# Designing a minibinder for a TetR-like C-terminal domain-containing protein

The target was a TetR-like C-terminal domain-containing protein from Peptoniphilaceae.

Target sequence: MAAKFILDNKKVVKHMYESDYKVELEKYIFSISGEIMKKYVRRVAVDTKAQEIDITLIAYFYQCALSSSLIQWVATDMKTDPKAITRRIGELMDGNILLSLKRSENLEKFTQNFEIE

Starting binder sequence: EEEEEEEDEEIKEAAKEIMELVKEGDLDEGLKVATKAAKNPDNRPILLRYLDELQDEVIDSDDPDNFELFLSITFLLVAIIIFA

Backbone model:
Amino acid sequence: MAAKFILDNKKVVKHMYESDYKVELEKYIFSISGEIMKKYVRRVAVDTKAQEIDITLIAYFYQCALSSSLIQWVATDMKTDPKAITRRIGELMDGNILLSLKRSENLEKFTQNFEIE
Amino acid sequence: EEEEEEEDEEIKEAAKEIMELVKEGDLDEGLKVATKAAKNPDNRPILLRYLDELQDEVIDSDDPDNFELFLSITFLLVAIIIFA
């Protein structure tokens, strides 16, 4: 019962190292990264007049970067210590999402259709 | 009678400890505390909920663009979901 529940859509168990579940794991990490990035970017955007499509584009761009970073970390069996990397990325990227959202206020309206999966 | 409240407070205190370690830049130590707290499978959903609430607090803070802290909490959540 508990093992079946753990293997639900939202939970991935990596005890079968050479199974065919790699694609499902990567899809799960990508999906989580997307939800988390949307929350973060929308919160940063609250006091801005950023265009809605740009909020979506920024969140998607960072979702791709975040998911790739997480996938690589998982692929090393979480043995790589991410502390130094997250600190340096933080030093480089702090405030950059807000800066991007502020740029959106002054850009021409983006009128292309964009669907994110 | 007080033991049930102490257990909930113990998990809540573990989540606070993890957050403080991550705020200090000690993601590795935060991962160790999280892994220890998550050894009991019954604690995993509870710990995940508290950590998700703490992430929301970081996102809702007066300085919401603290990207380093956001990244660190995200790595913790994924680790607990996958291997805690």

Nothing was measured in the laboratory: all structures and effects on binding described here are computed predictions.

## Round 1: R44L

The swap R44L left predicted affinity essentially unchanged. Arg44, in the binder's third helix, had no consistent contact with the target. Leucine only grazed target Leu7, and the binder shifted its pose. The starting design remained the baseline.

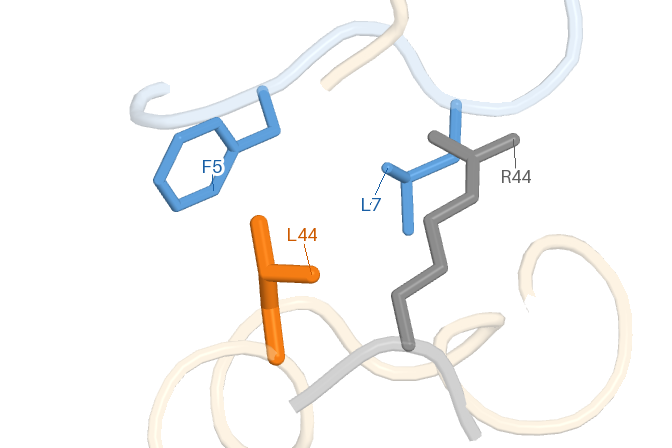
R44L near target Phe5 and Leu7, with the old side chain in gray, the new one in orange and target residues in blue. Here and below, any dashes link polar atoms that lie close in one sampled model; the discussion ignores those that don't recur across predictions.

## Round 2: G25E + D60Y + T74V

Together, G25E + D60Y + T74V were predicted to impair binding, and were dropped. Binder Asp60 had formed a salt bridge with target Arg43, which neutral tyrosine could not reproduce. The binder's loop residue Gly25 had brushed target Lys83 and Arg87, while its Thr74, in the fourth helix, lay against Ile36 and Leu66. No reliable pose emerged, so the cause remained uncertain.

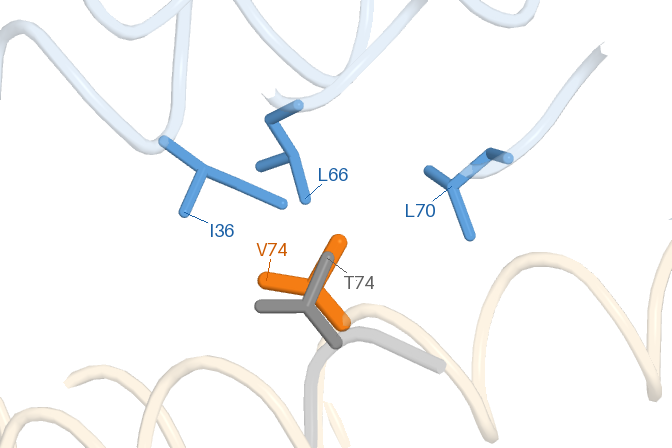
T74V beside target Ile36, Leu66 and Leu70.

## Round 3: L27M + L48R

The L27M + L48R variant ranked lower and was set aside, its placement uncertain. Leu27, in the binder's second helix, had rested on target Pro82 and Lys83, where flexible methionine may have fitted less well. Binder Leu48 had no lasting target contact, but a charge there could have disturbed the binder's own fold.

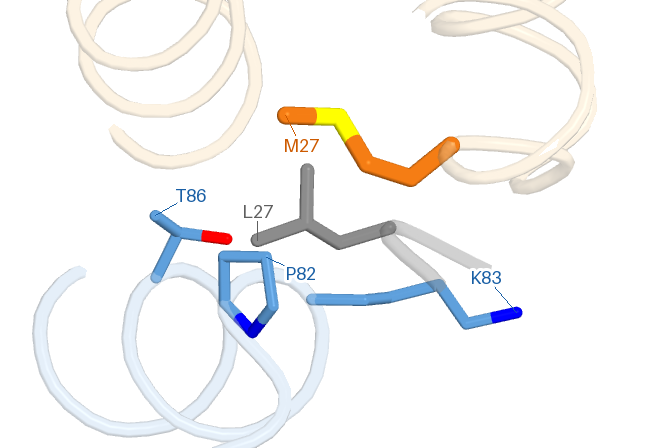
L27M beside target Pro82, Lys83 and Thr86.

## Round 4: Q55M + F67L

Predicted affinity decreased with Q55M + F67L, and the baseline stood. Binder Gln55 had only skimmed target Ile36, whereas Phe67, in the fourth helix, had nestled against target Tyr40, Met93 and Ile97. Leucine may have been too small for that hydrophobic patch, although the variant gave no dependable pose to confirm this.

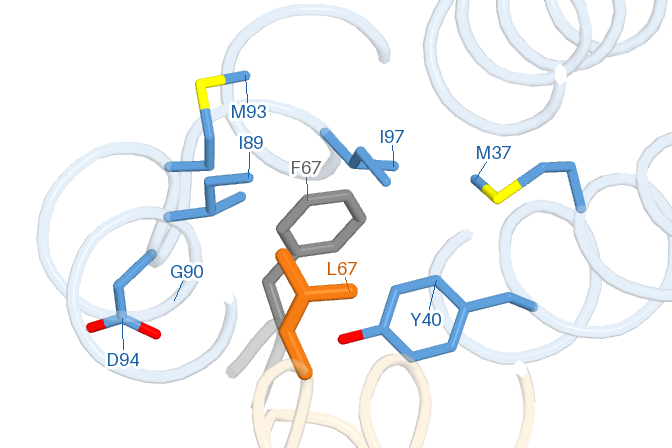
F67L among target Met37, Tyr40, Ile89, Met93 and Ile97.

## Round 5: L77N

The single swap L77N was predicted to improve binding and became the baseline. Leu77, in the binder's fourth helix, had made no persistent target contact, but asparagine settled against target Ile32. Binder Asp28 also gained packing with target Lys83, and binder Phe67 with Met37. A polar residue beside isoleucine is no obvious chemical match, so the benefit may have come from a better seating of the whole binder.

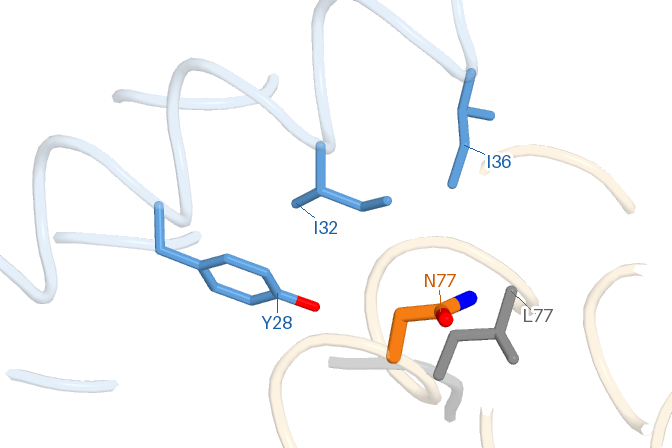
L77N near target Tyr28, Ile32 and Ile36.

## Round 6: D28Y + S61T

D28Y + S61T was expected to hurt badly and was discarded. Binder Asp28 had sat near the like-charged target Asp81, but also against the positive Lys83. Tyrosine removed the possible repulsion and attraction alike while adding bulk. Binder Ser61 had scarcely reached target Arg43. Without a credible pose, the two effects could not be separated.

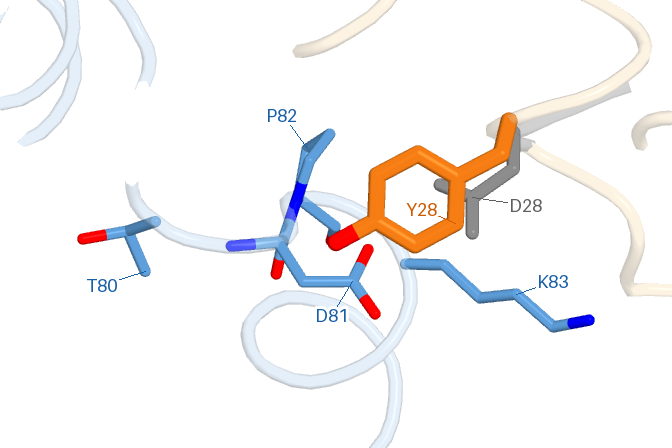
D28Y near target Asp81, Pro82 and Lys83, with the variant laid onto the earlier design's pose.

## Round 7: L27I + D60S

With L27I + D60S, the design ranked far lower and had no well-defined pose, so the baseline was kept. Isoleucine branches closer to the backbone than leucine, which may have spoiled the binder's fit against target Pro82 and Lys83. Serine gave up the charge that had paired binder Asp60 with target Arg43. Either could have contributed.

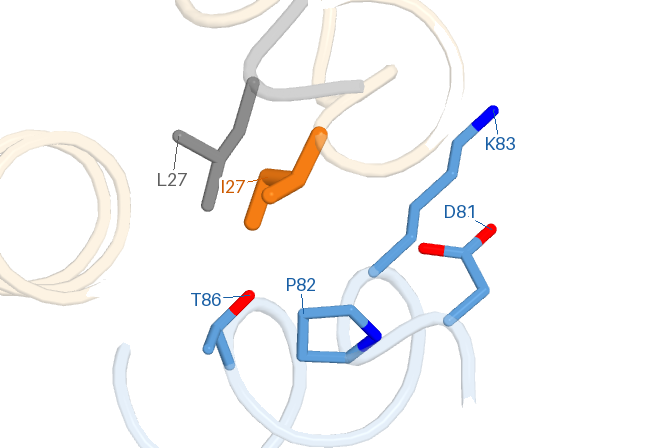
L27I beside target Asp81, Pro82, Lys83 and Thr86.

## Round 8: R44Y + N66L + E68D

The combination R44Y + N66L + E68D was predicted to destabilize the complex severely and was rejected. Glu68, in the binder's fourth helix, had packed against target Arg87 and formed a salt bridge with it. Aspartate kept the charge but perhaps lacked the reach. Binder Asn66 had only brushed target Tyr40, and Arg44 had no regular partner. The variant could not be placed reliably.

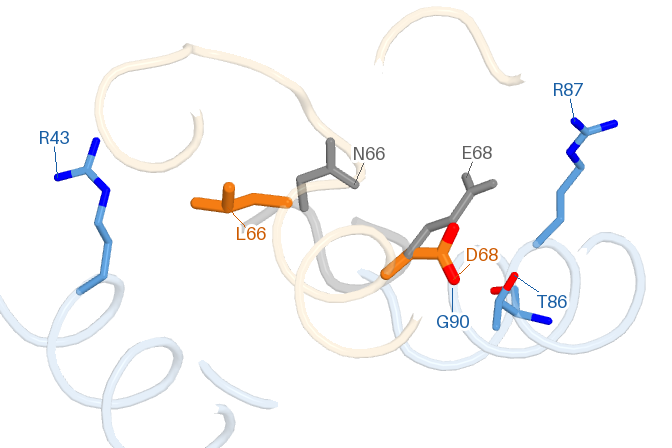
E68D and N66L with target Arg43, Thr86, Arg87 and Gly90, the variant laid onto the earlier design's pose.

## Round 9: F70I + I81V + A84S

Predicted affinity increased with F70I + I81V + A84S, and all three entered the baseline. In the binder's fourth helix, Phe70 had touched target Ile36 and Tyr40, while isoleucine retained only Tyr40. Binder Val81 met target Tyr28 as Ile81 had, and the terminal residue stayed unengaged. Binder Asp60 lost its salt bridge to target Arg43. These contacts did not explain the gain, though smaller hydrophobic side chains may have eased the fit.

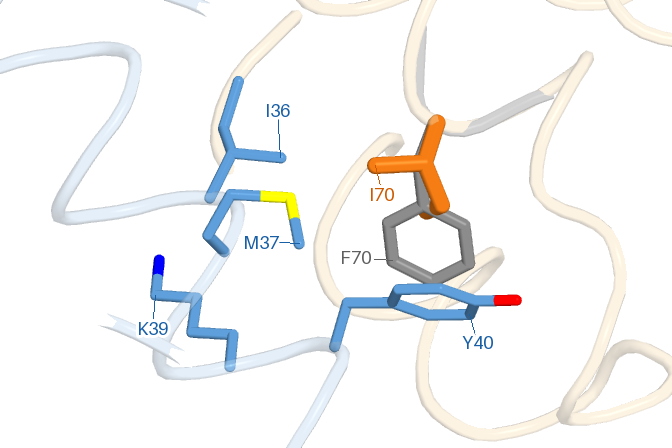
F70I beside target Ile36, Met37, Lys39 and Tyr40.

## Round 10: N66D + I70T + A79D

N66D + I70T + A79D ranked much lower, gave no trustworthy pose and was abandoned. Binder Ile70 had leaned on target Tyr40, with Asn66 just grazing that ring and Ala79 grazing Trp73. The swaps put a hydroxyl group and two negative charges near aromatic side chains, which would probably compensate poorly for the water these groups shed on burial.

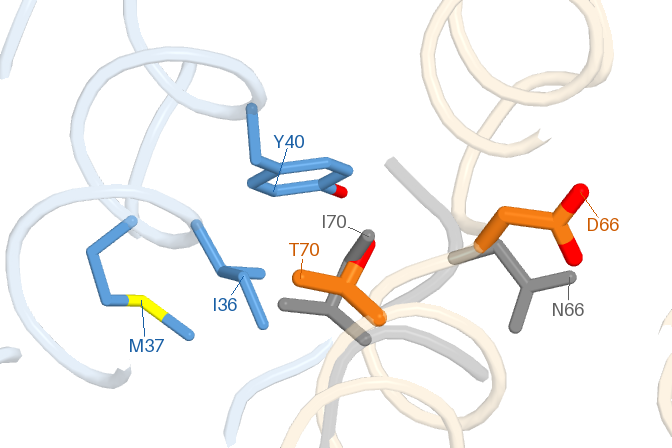
I70T and N66D near target Ile36, Met37 and Tyr40.

## Round 11: G25Y + V78M

The pair G25Y + V78M was predicted to impair binding sharply, and the baseline held. Binder Gly25 had made a backbone hydrogen bond to target Arg87, possibly in a loop shape that tyrosine adopts less readily. Val78, in the fourth helix, had fitted against target Ile29 and Leu70, where methionine may have been too long. The pose was too uncertain to test either idea.

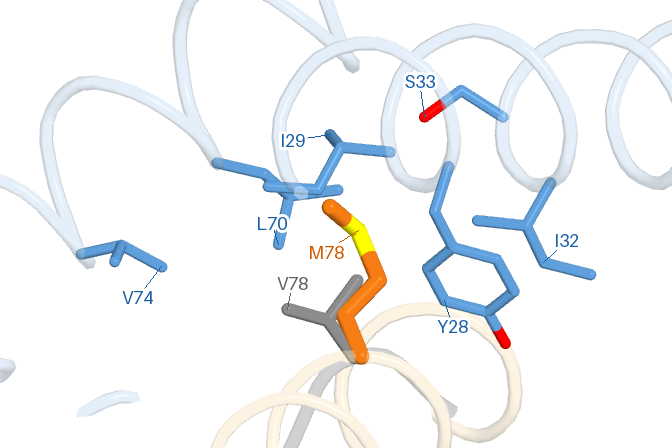
V78M among target Ile29, Ile32, Leu70 and Val74, with the variant laid onto the earlier design's pose.

## Round 12: T74A + I82V

T74A + I82V was expected to help and was carried forward. Binder Thr74 had touched target Ser33, Ile36, Leu66 and Leu70, whereas alanine touched only Leu66. In the binder's tail, Val82 preserved the contacts of Ile82 with target Leu25, Val74 and Met78. Binder Ala79 gained packing on Trp73, and Leu71 lost it on Leu66.

Alanine favors helices and spares a hydroxyl group from largely hydrophobic surroundings, which may have outweighed the lost contacts. Neither swap was tested alone, however.

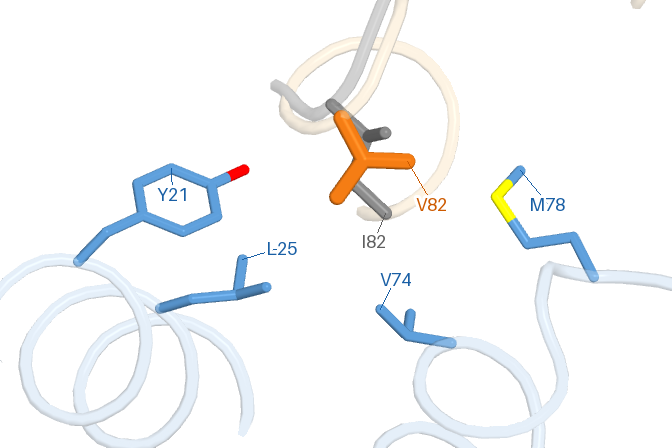
I82V beside target Tyr21, Leu25, Val74 and Met78.

## Round 13: D60R + F75D + V82L

Predicted affinity fell steeply with D60R + F75D + V82L, which yielded no convincing pose and was not kept. Phe75, in the binder's fourth helix, had lain among target Leu70, Trp73, Pro82 and Thr86, a largely nonpolar site poorly suited to aspartate. That was the likeliest liability. However, binder Arg60 also brought a like charge toward target Arg43, and Leu82 added bulk where valine had met Leu25, Val74 and Met78.

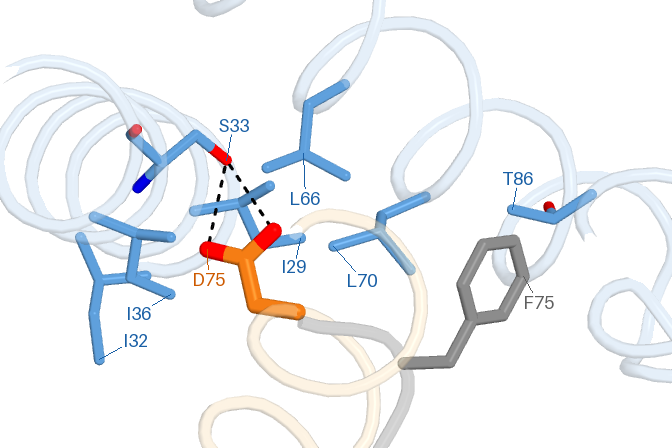
F75D with target Ile36, Leu66, Leu70 and Thr86.

## Round 14: D28H + V78Y

D28H + V78Y was predicted to destabilize the complex greatly, leaving the baseline in place. Histidine removed the binder's negative charge near target Asp81 and Lys83, and tyrosine put a large ring where binder Val78 had met target Ile29 and Leu70. The pose was unresolved, but the result echoed rounds 6 and 11, consistent with limited room at both positions.

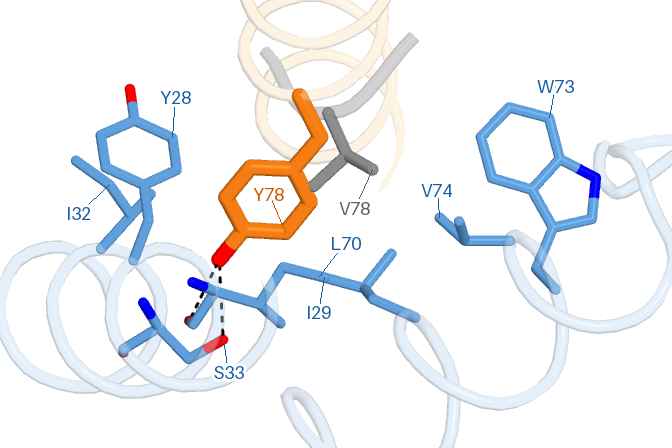
V78Y among target Ile29, Ile32, Leu70, Trp73 and Val74.

## Round 15: N66S + F83K

The N66S + F83K variant ranked higher and became the baseline. Binder Ser66 hydrogen-bonded to target Tyr40, which asparagine had merely skimmed. In the tail, Phe83 no longer had a stable target contact, while lysine lay against target Tyr21 and formed a backbone hydrogen bond with it. Lysine's methylene chain can cover a ring while leaving its charge in water. Either new interaction could have supplied the gain.

Elsewhere, binder Leu31 gained packing on target Trp73 and Pro82, and Gln55 on Ile36. Binder Ser61 lost a backbone hydrogen bond to Arg43, Phe67 lost contact with Ile89, and Ala79 with Trp73.

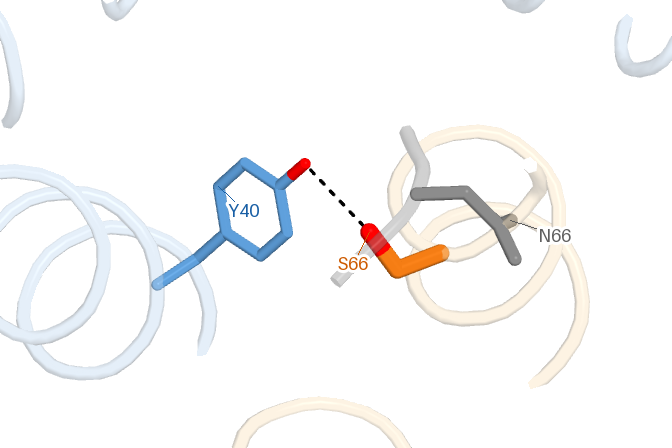
N66S beside target Tyr40.

## Round 16: Q55M

On its own, Q55M ranked about level with the baseline and was not adopted. In the binder's third helix, methionine rested on target Ile36 just as glutamine had. Binder Phe67 regained target Ile89 and Asn77 hydrogen-bonded to Tyr28, without a net predicted benefit. This neutrality pointed toward F67L as the cause of the decline in round 4, although the baseline had since changed.

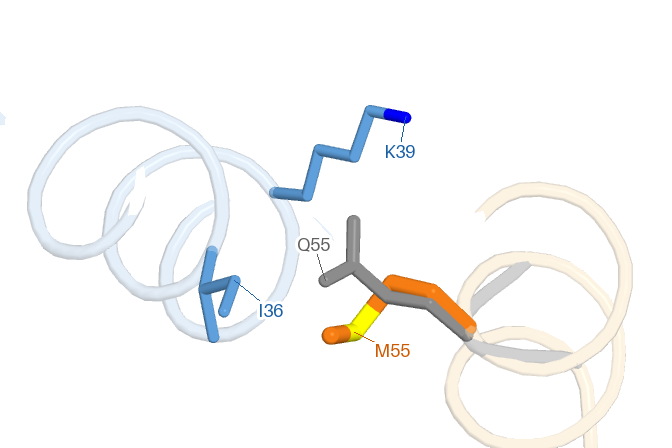
Q55M beside target Ile36 and Lys39.

## The final design

The best design came from round 15 and carried N66S + F70I + T74A + L77N + I81V + I82V + F83K + A84S. It ranked far higher than the start, with a confidently predicted interface.

Final binder sequence: EEEEEEEDEEIKEAAKEIMELVKEGDLDEGLKVATKAAKNPDNRPILLRYLDELQDEVIDSDDPDSFELILSIAFLNVAIVVKS

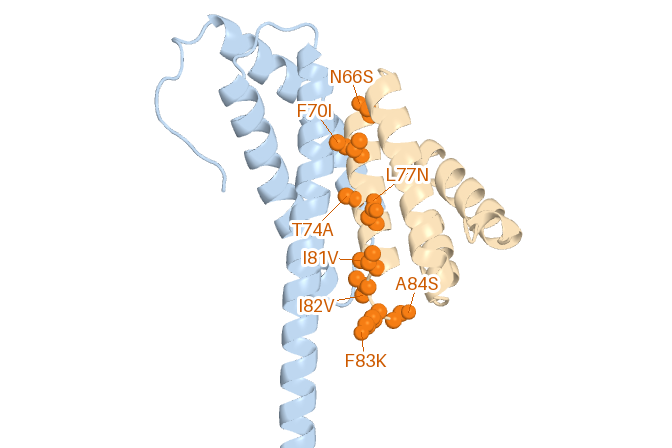
The final complex, with the target in pale blue, the binder in pale orange and side chains that differ from the start as orange spheres.

## What the predictions favor

The predictions favored a hydrophobic face on the binder's fourth helix, with large side chains at selected positions. Binder Phe67 covered target Met37, Tyr40, Tyr62, Met93 and Ile97, Leu71 met Leu66, Thr86 and Ile89, and Phe75 met Leu70, Trp73, Pro82 and Thr86. Compact residues suited the rest of that face and the tail: Ile70, Ala74, Val78, Val81 and Val82. From the other helices, binder Leu27 and Leu31 rested around target Pro82, and Ile59 against Lys39, Tyr40 and Arg43.

Around this core, acidic binder residues complemented the target's basic ones: Asp26 and Asp28 paired with Lys83, Asp56 with Lys39, Asp60 and Asp62 with Arg43, and Glu68 with Arg87. Binder Gly25 and Lys83 made backbone hydrogen bonds with target Arg87 and Tyr21, respectively, and a small hydroxyl-bearing side chain at 66 reached Tyr40. Asparagine at 77 was the only predicted improvement traced to a single swap.

The predictions argued against added bulk at binder positions 25, 28 and 78, polar or charged groups at 70, 75 and 79, shorter side chains at 67 and 68, and replacing Leu27 or Asp60. Because those swaps came in combinations, each warning remained tentative.